The target is a bacterial uroporphyrin-III C-methyltransferase, or possibly one domain of it.

Target sequence: MTLMLKRVYDAPGPEDGFRVLVDRLWPRGVSKEAAKVDLWLKEVAPSPDLRKFFNHDPERWEEFRSLYTKELEANSAVDTIRERMREGDVTLVYAARDRAINHAAVLAAFIERSGEVR

Starting binder, a helical minibinder of 75 residues: QSYYERAEERAEELYNEMAQLSPEEEAKRIVAARREAAENLVARNLYEIAMLDIDDMDEDFREEFLYYLRKHLAQ

Predicted complex (target, then binder):
Amino acid sequence: MTLMLKRVYDAPGPEDGFRVLVDRLWPRGVSKEAAKVDLWLKEVAPSPDLRKFFNHDPERWEEFRSLYTKELEANSAVDTIRERMREGDVTLVYAARDRAINHAAVLAAFIERSGEVR
Amino acid sequence: QSYYERAEERAEELYNEMAQLSPEEEAKRIVAARREAAENLVARNLYEIAMLDIDDMDEDFREEFLYYLRKHLAQ
Repeated sequence: MTLMLKRVYDAPGPEDGFRVLVDRLWPRGVSKEAAKVDLWLKEVAPSPDLRKFFNHDPERWEEFRSLYTKELEANSAVDTIRERMREGDVTLVYAARDRAINHAAVLAAFIERSGEVR
Repeated sequence: QSYYERAEERAEELYNEMAQLSPEEEAKRIVAARREAAENLVARNLYEIAMLDIDDMDEDFREEFLYYLRKHLAQ
């Protein structure tokens, strides 16, 4: 079981395993064929209001992480990713430019933390 | 579902249709949305969503999109 992150504009590769797009909106400038996404799971993305609240603002990052984690606690779509991870490697695909300060990183941490906590 | 939630969802549908098009067609649609934004909440939402995501675009695509955006705004 390996959970990875990759920006949608980086080249897909066989090492990615099952590729899940976790953005609510389709990435600009990339066709569905070029993206090679196996599942577009927009239901797991932050709510529109939360995305607008964060708006890439580093001063809001800690609050965004907390609020998005609360959304994930109530979001059954996370289970789709967990089920795929039982079958093989999974890559969360995202469009955001900042590779560290983005919702996909929060989602990955949530999945790994909740899988270890009793 | 509120009027504002429905307008947001419709704008997202239009955005998703647009996102797979050429830079020129995206720019044409966003200029049209900007021009209609004062009278049309869906158009306003589409414009705002599209302008929030500019920095996340592929660099070459973004340059071409901005070229056409400026060109159509000058009309």

The site is mostly loops and rich in positive charge. One target loop carries R24, L25, W26, R28 and G29, with W40 nearby. A target helix presents R51 and K52, followed by N55 and H56, while target R7, Y9 and A95 to R97 complete the surface. Below, residues belong to the binder unless marked as the target's.

All structures and outcomes here are a model's predictions, and none comes from a lab measurement.

## Round 1: Q20D and F61E

Together, Q20D and F61E rank far worse than the start. Q20, in the loop after helix 1, rests against target W26 and K32, whereas the shorter aspartate only hydrogen-bonds to that lysine's backbone. In helix 4, glutamate still touches target G29 but lacks phenylalanine's flat, nonpolar face. A19 also loses its backbone hydrogen bond to that glycine. Lost packing may outweigh the added negative charge, though the swaps cannot be judged separately.

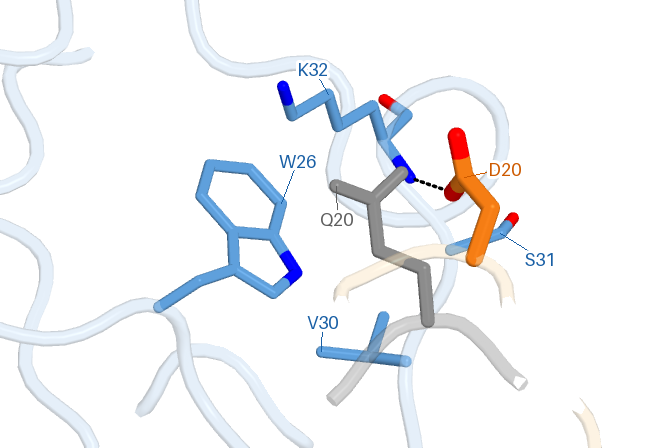
Q20D near target W26 and K32, with the old side chain gray, the new one orange and target residues blue. Here and below, any dashes link polar atoms that lie close in one sampled model; only those that persist from model to model count as bonds in the text.

## Round 2: D53E

D53E is predicted to diminish binding sharply. D53, in helix 3, forms a salt bridge with target R51, and with glutamate the model cannot place the binder reliably. The charge is the same, so the extra methylene may put the carboxylate where it does not fit.

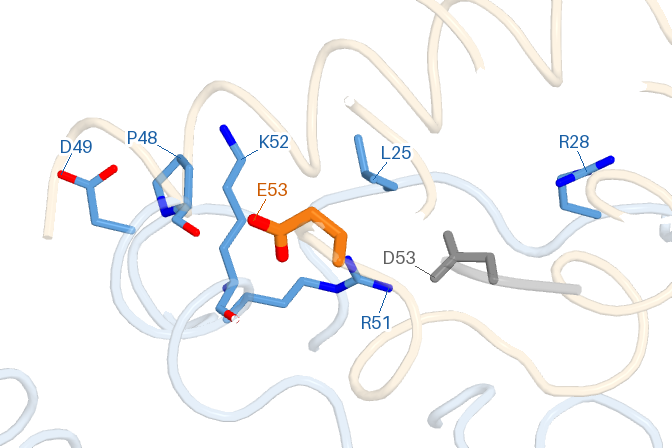
D53E, overlaid on the earlier design's pose, near target R28, R51 and K52.

## Round 3: E12K

With E12K, the design is much less likely to bind, by the model. E12, in helix 1, lies against target R24 and L25 and pairs with the arginine's charge. The lysine variant has no dependable binding pose, plausibly because attraction has become repulsion.

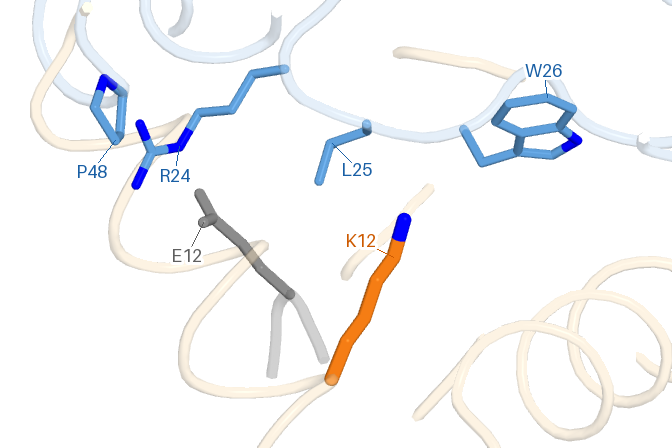
E12K, overlaid on the earlier design's pose, beside target R24 and L25.

## Round 4: Y15L

Y15L outperforms the start in silico and becomes the best design so far. The helix 1 tyrosine packs against target L25 and R28, while leucine gives up that packing and hydrogen-bonds to the arginine through its backbone. New salt bridges join D53 to target R28 and D56 to target R51, although Q20 loses its packing. The smaller side chain may let the binder settle into better charge pairing.

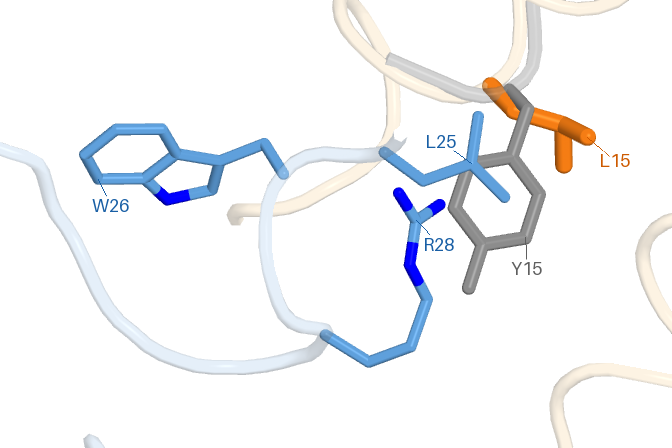
Y15L beside target L25, W26 and R28.

## Round 5: L15Y and L52Q

L15Y with L52Q is expected to enhance affinity further, and this pair is carried forward as the best design so far. The restored tyrosine regains its packing on target L25 and R28 and keeps the backbone hydrogen bond. In helix 3, L52 touches target K52 and N55, with a backbone hydrogen bond to target R51. Q52 stays against target N55, and its backbone bonds to target H56 instead. I49 now reaches target L25.

Only L52Q now separates this design from the start, so the gain over the start belongs to glutamine. Its amide probably suits these polar neighbors better than leucine does.

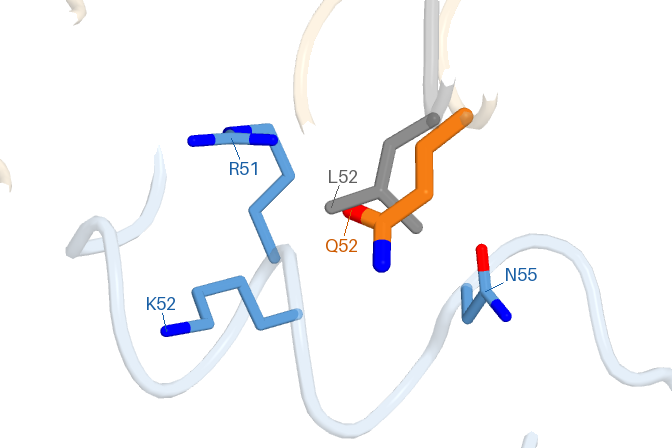
L52Q near target R51, K52 and N55.

## Round 6: Y15K

Y15K ranks far below the best design so far. Lysine still lies along target L25 and R28, but the backbone hydrogen bond disappears and its positive charge sits close to the arginine's. D56 also slips off target A95 and A96. Since the uncharged tyrosine and leucine are both accommodated here, repulsion is the likely cause.

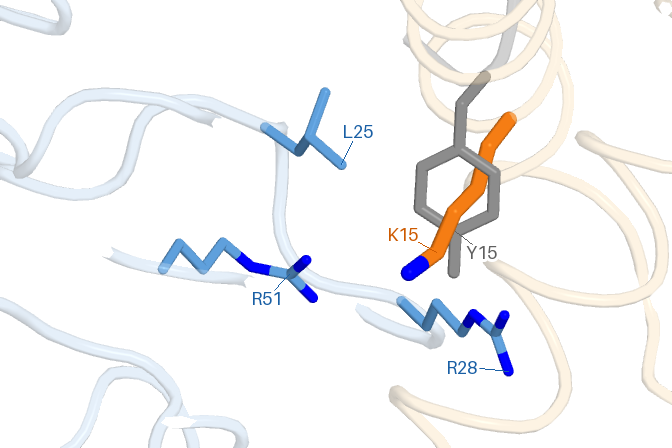
Y15K among target L25, R28 and R51.

## Round 7: N16Y and D56Y

The model rates N16Y plus D56Y as much less likely to bind. N16, in helix 1, hydrogen-bonds to the backbone of target R24 and W26, while tyrosine only leans on target W26 and W40. D56, in helix 3, has hydrogen bonds with target R7, H56 and the R97 backbone, and fits against target A95 and A96. Its replacement merely packs on target R51 and H56. Both swaps trade directional bonds for bulk, and either could explain the drop.

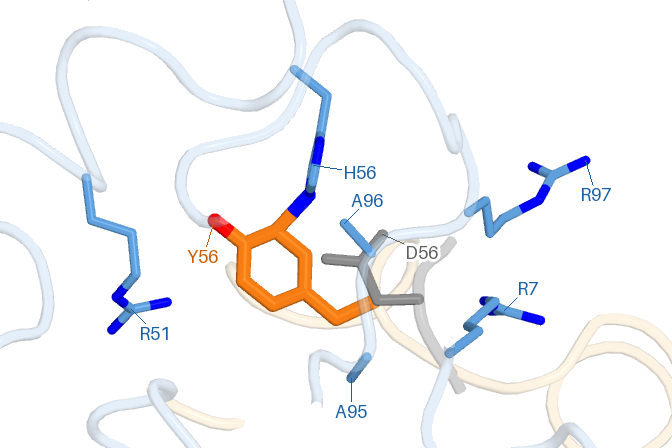
D56Y surrounded by target R7, R51, H56, A95, A96 and R97.

## Round 8: M18A

M18A underperforms by a wide margin in silico. M18, in helix 1, only grazes target R28, and alanine makes no lasting contact with the target. Y15 loses its backbone hydrogen bond and I49 its packing, but these shifts recur with unrelated swaps. The contacts do not explain so large a loss, and methionine may instead help support the binder's own fold.

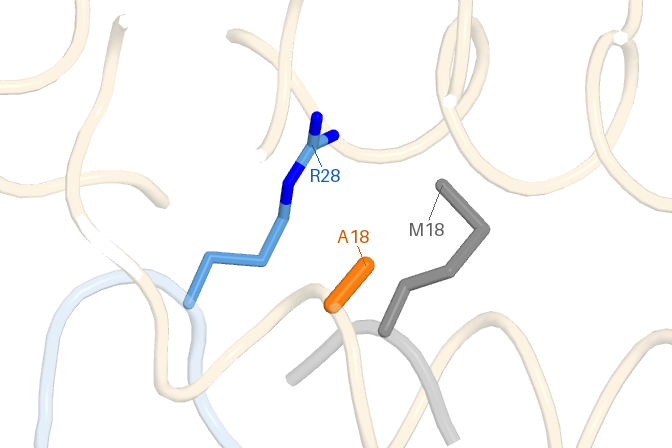
M18A near target R28.

## Round 9: D56E and F61T

Combining D56E with F61T is expected to reduce affinity greatly. Glutamate keeps the hydrogen bonds with target R7 and R97, but loses the one to target H56 and the fit against target A95 and A96. Threonine hardly reaches target R28 and G29, which F61 covers. One side chain may be too long and the other too small, though their shares of the loss are unknown.

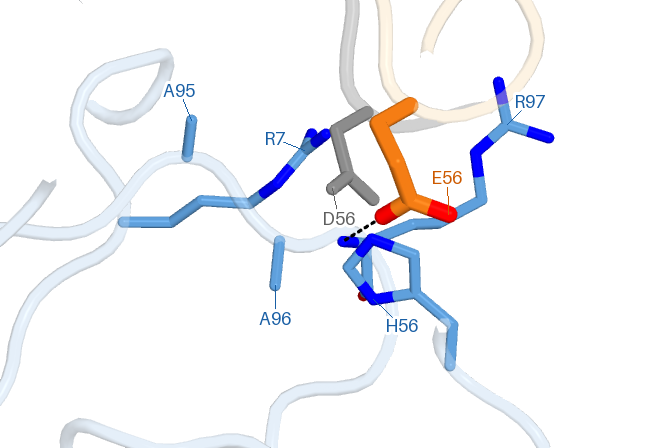
D56E near target R7, H56, A95, A96 and R97.

## Round 10: E8N

E8N ranks worse than the best design so far. From helix 1, E8 forms salt bridges with target R51 and K52. Asparagine, shorter and neutral, holds no steady contact with the target, so the lost charge pairing is the simplest explanation.

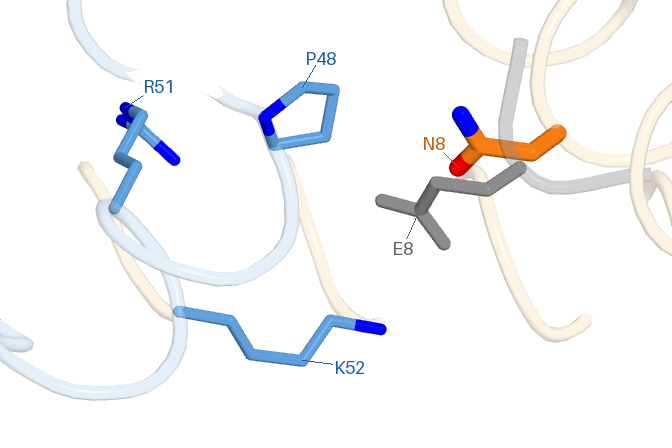
E8N near target P48, R51 and K52.

## Round 11: E12Q and N16E

A steep fall in binding is predicted for E12Q with N16E. Glutamine still touches and hydrogen-bonds to target R24, but cannot replace E12's salt bridges with target R24 and R51. Glutamate at 16 stays against target W40 and loses the hydrogen bonds to the loop backbone, which makes sense because a charged carboxylate has no hydrogen to donate. The binder's net charge is unchanged, suggesting that placement matters more than the total.

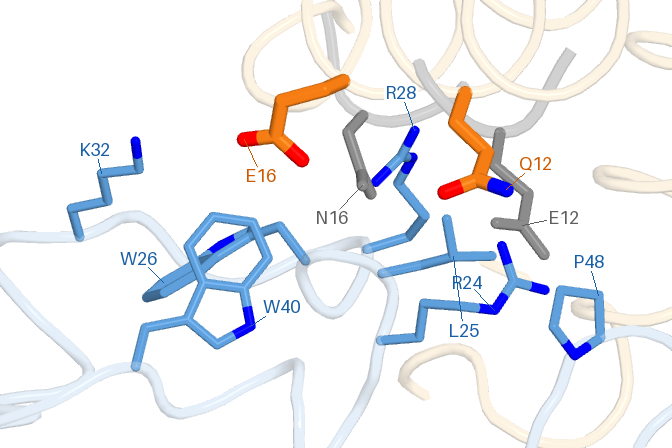
N16E and E12Q beside target R24, L25, W26 and W40.

## Round 12: D58E and R62E

D58E and R62E together leave the design ranking far worse. D58, in the loop before helix 4, packs on target Y9 and G29 and uses its backbone to hydrogen-bond with target Y9 and R28. Glutamate retains only the packing on target Y9. In helix 4, R62E turns a like-charge encounter with target R97 into a salt bridge. That looks helpful, so the disturbed loop is the likelier culprit, but neither swap is tested alone.

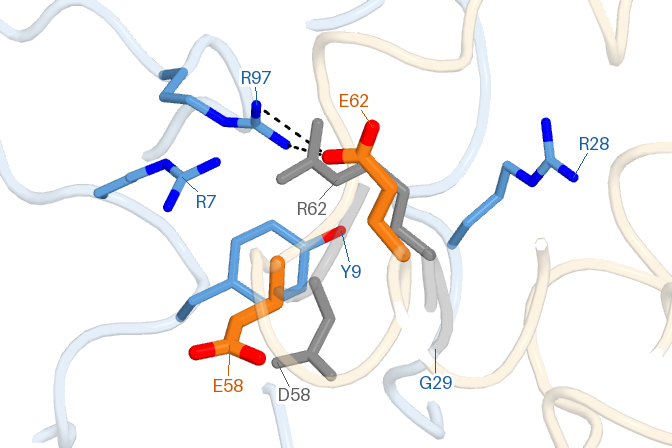
D58E and R62E with target R7, Y9, R28, G29 and R97.

## Round 13: E59Y and F61M

By the model, E59Y with F61M makes binding far less likely. E59, in helix 4, has a salt bridge with target R97, whereas tyrosine finds no stable partner on the target. Methionine keeps F61's contact with target G29 but misses target R28. Either the lost charge or the lost ring could be responsible.

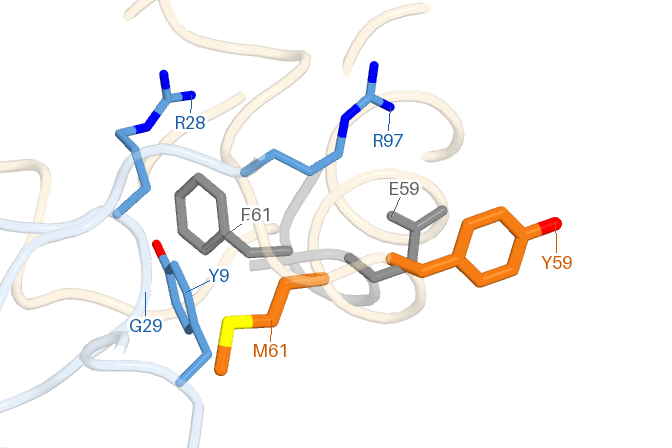
F61M and E59Y near target Y9, R28, G29 and R97.

## Round 14: M57I

M57I falls far behind in silico. M57, in the loop after helix 3, lies against target R28, and the isoleucine variant yields no trustworthy pose. Both residues are hydrophobic, so shape is the probable issue: isoleucine branches next to the backbone and lacks methionine's flexible reach.

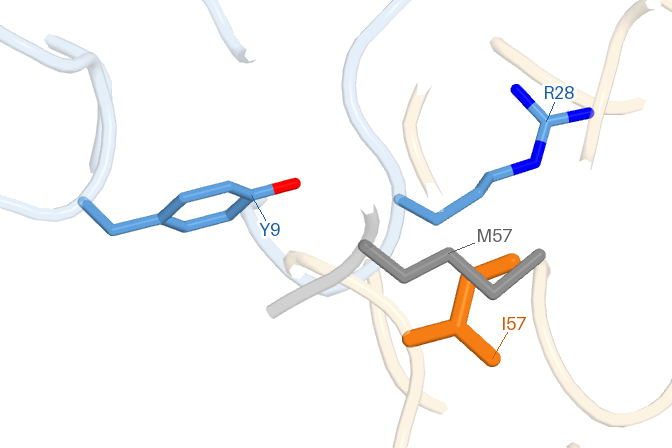
M57I, overlaid on the earlier design's pose, near target Y9 and R28.

## Round 15: F61Y

F61Y is predicted to diminish binding strongly. Tyrosine packs on target R28 and G29 just as phenylalanine does, so its own contacts give no explanation. Elsewhere, Y15 loses its backbone hydrogen bond, I49 leaves target L25 and D56 leaves target A95. The added hydroxyl may be awkward to accommodate, nudging the interface.

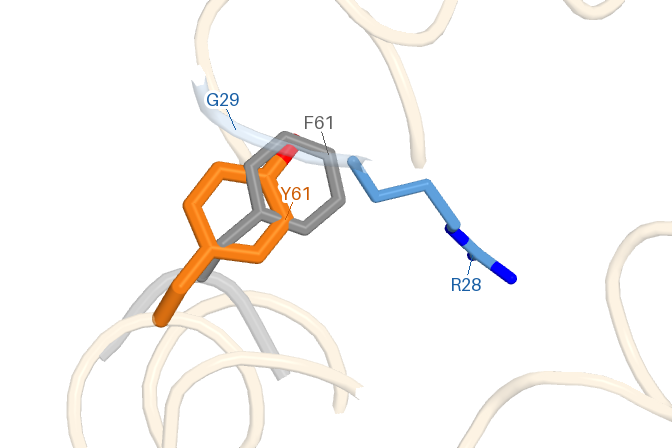
F61Y beside target R28 and G29.

## Round 16: I49Y

I49Y is expected to reduce affinity. In helix 3, tyrosine keeps isoleucine's packing on target L25 and also reaches target K52. However, F61 comes off target R28, and E8 ends up close to the like charge of target D49. The larger ring may shift the binder enough to cost more than it adds.

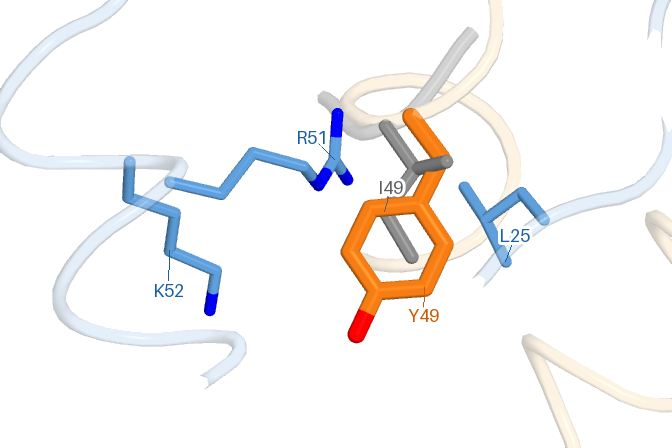
I49Y near target L25, R51 and K52.

## The final design

The best design overall is the one from round 5, which differs from the start only by L52Q. It ranks far better than the start, and the model is confident in its interface.

Final sequence: QSYYERAEERAEELYNEMAQLSPEEEAKRIVAARREAAENLVARNLYEIAMQDIDDMDEDFREEFLYYLRKHLAQ

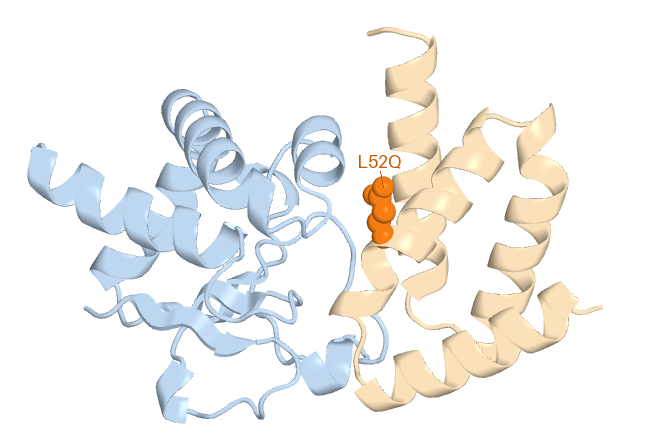
The final complex, with the target pale blue, the binder pale orange and the side chain that differs from the start as orange spheres.

## What this target wants

The predictions favor acids placed precisely against the target's basic residues: E8 at target R51 and K52, E12 at target R24 and R51, E26 at target R28, and E59 at target R97. Around target R28 they favor uncharged packing from Y15, M57 and F61, with I49 on target L25. Leucine also scores well at 15, though it is untested alongside Q52.

Short polar side chains appear to suit the target's loops: N16 at the backbone of target R24 and W26, D56 between target H56 and R97, and D58 at target Y9. The evidence for these three, and for E59, comes from paired swaps. Beside target N55, position 52 is predicted to do better with glutamine than leucine.

The predictions argue against positive charge at 12 or 15, removing the acid at 8, trimming M18 and enlarging I49. Even conservative swaps such as D53E, M57I and F61Y rank far worse, so the modelled interface seems to depend on side-chain length and shape as well as charge.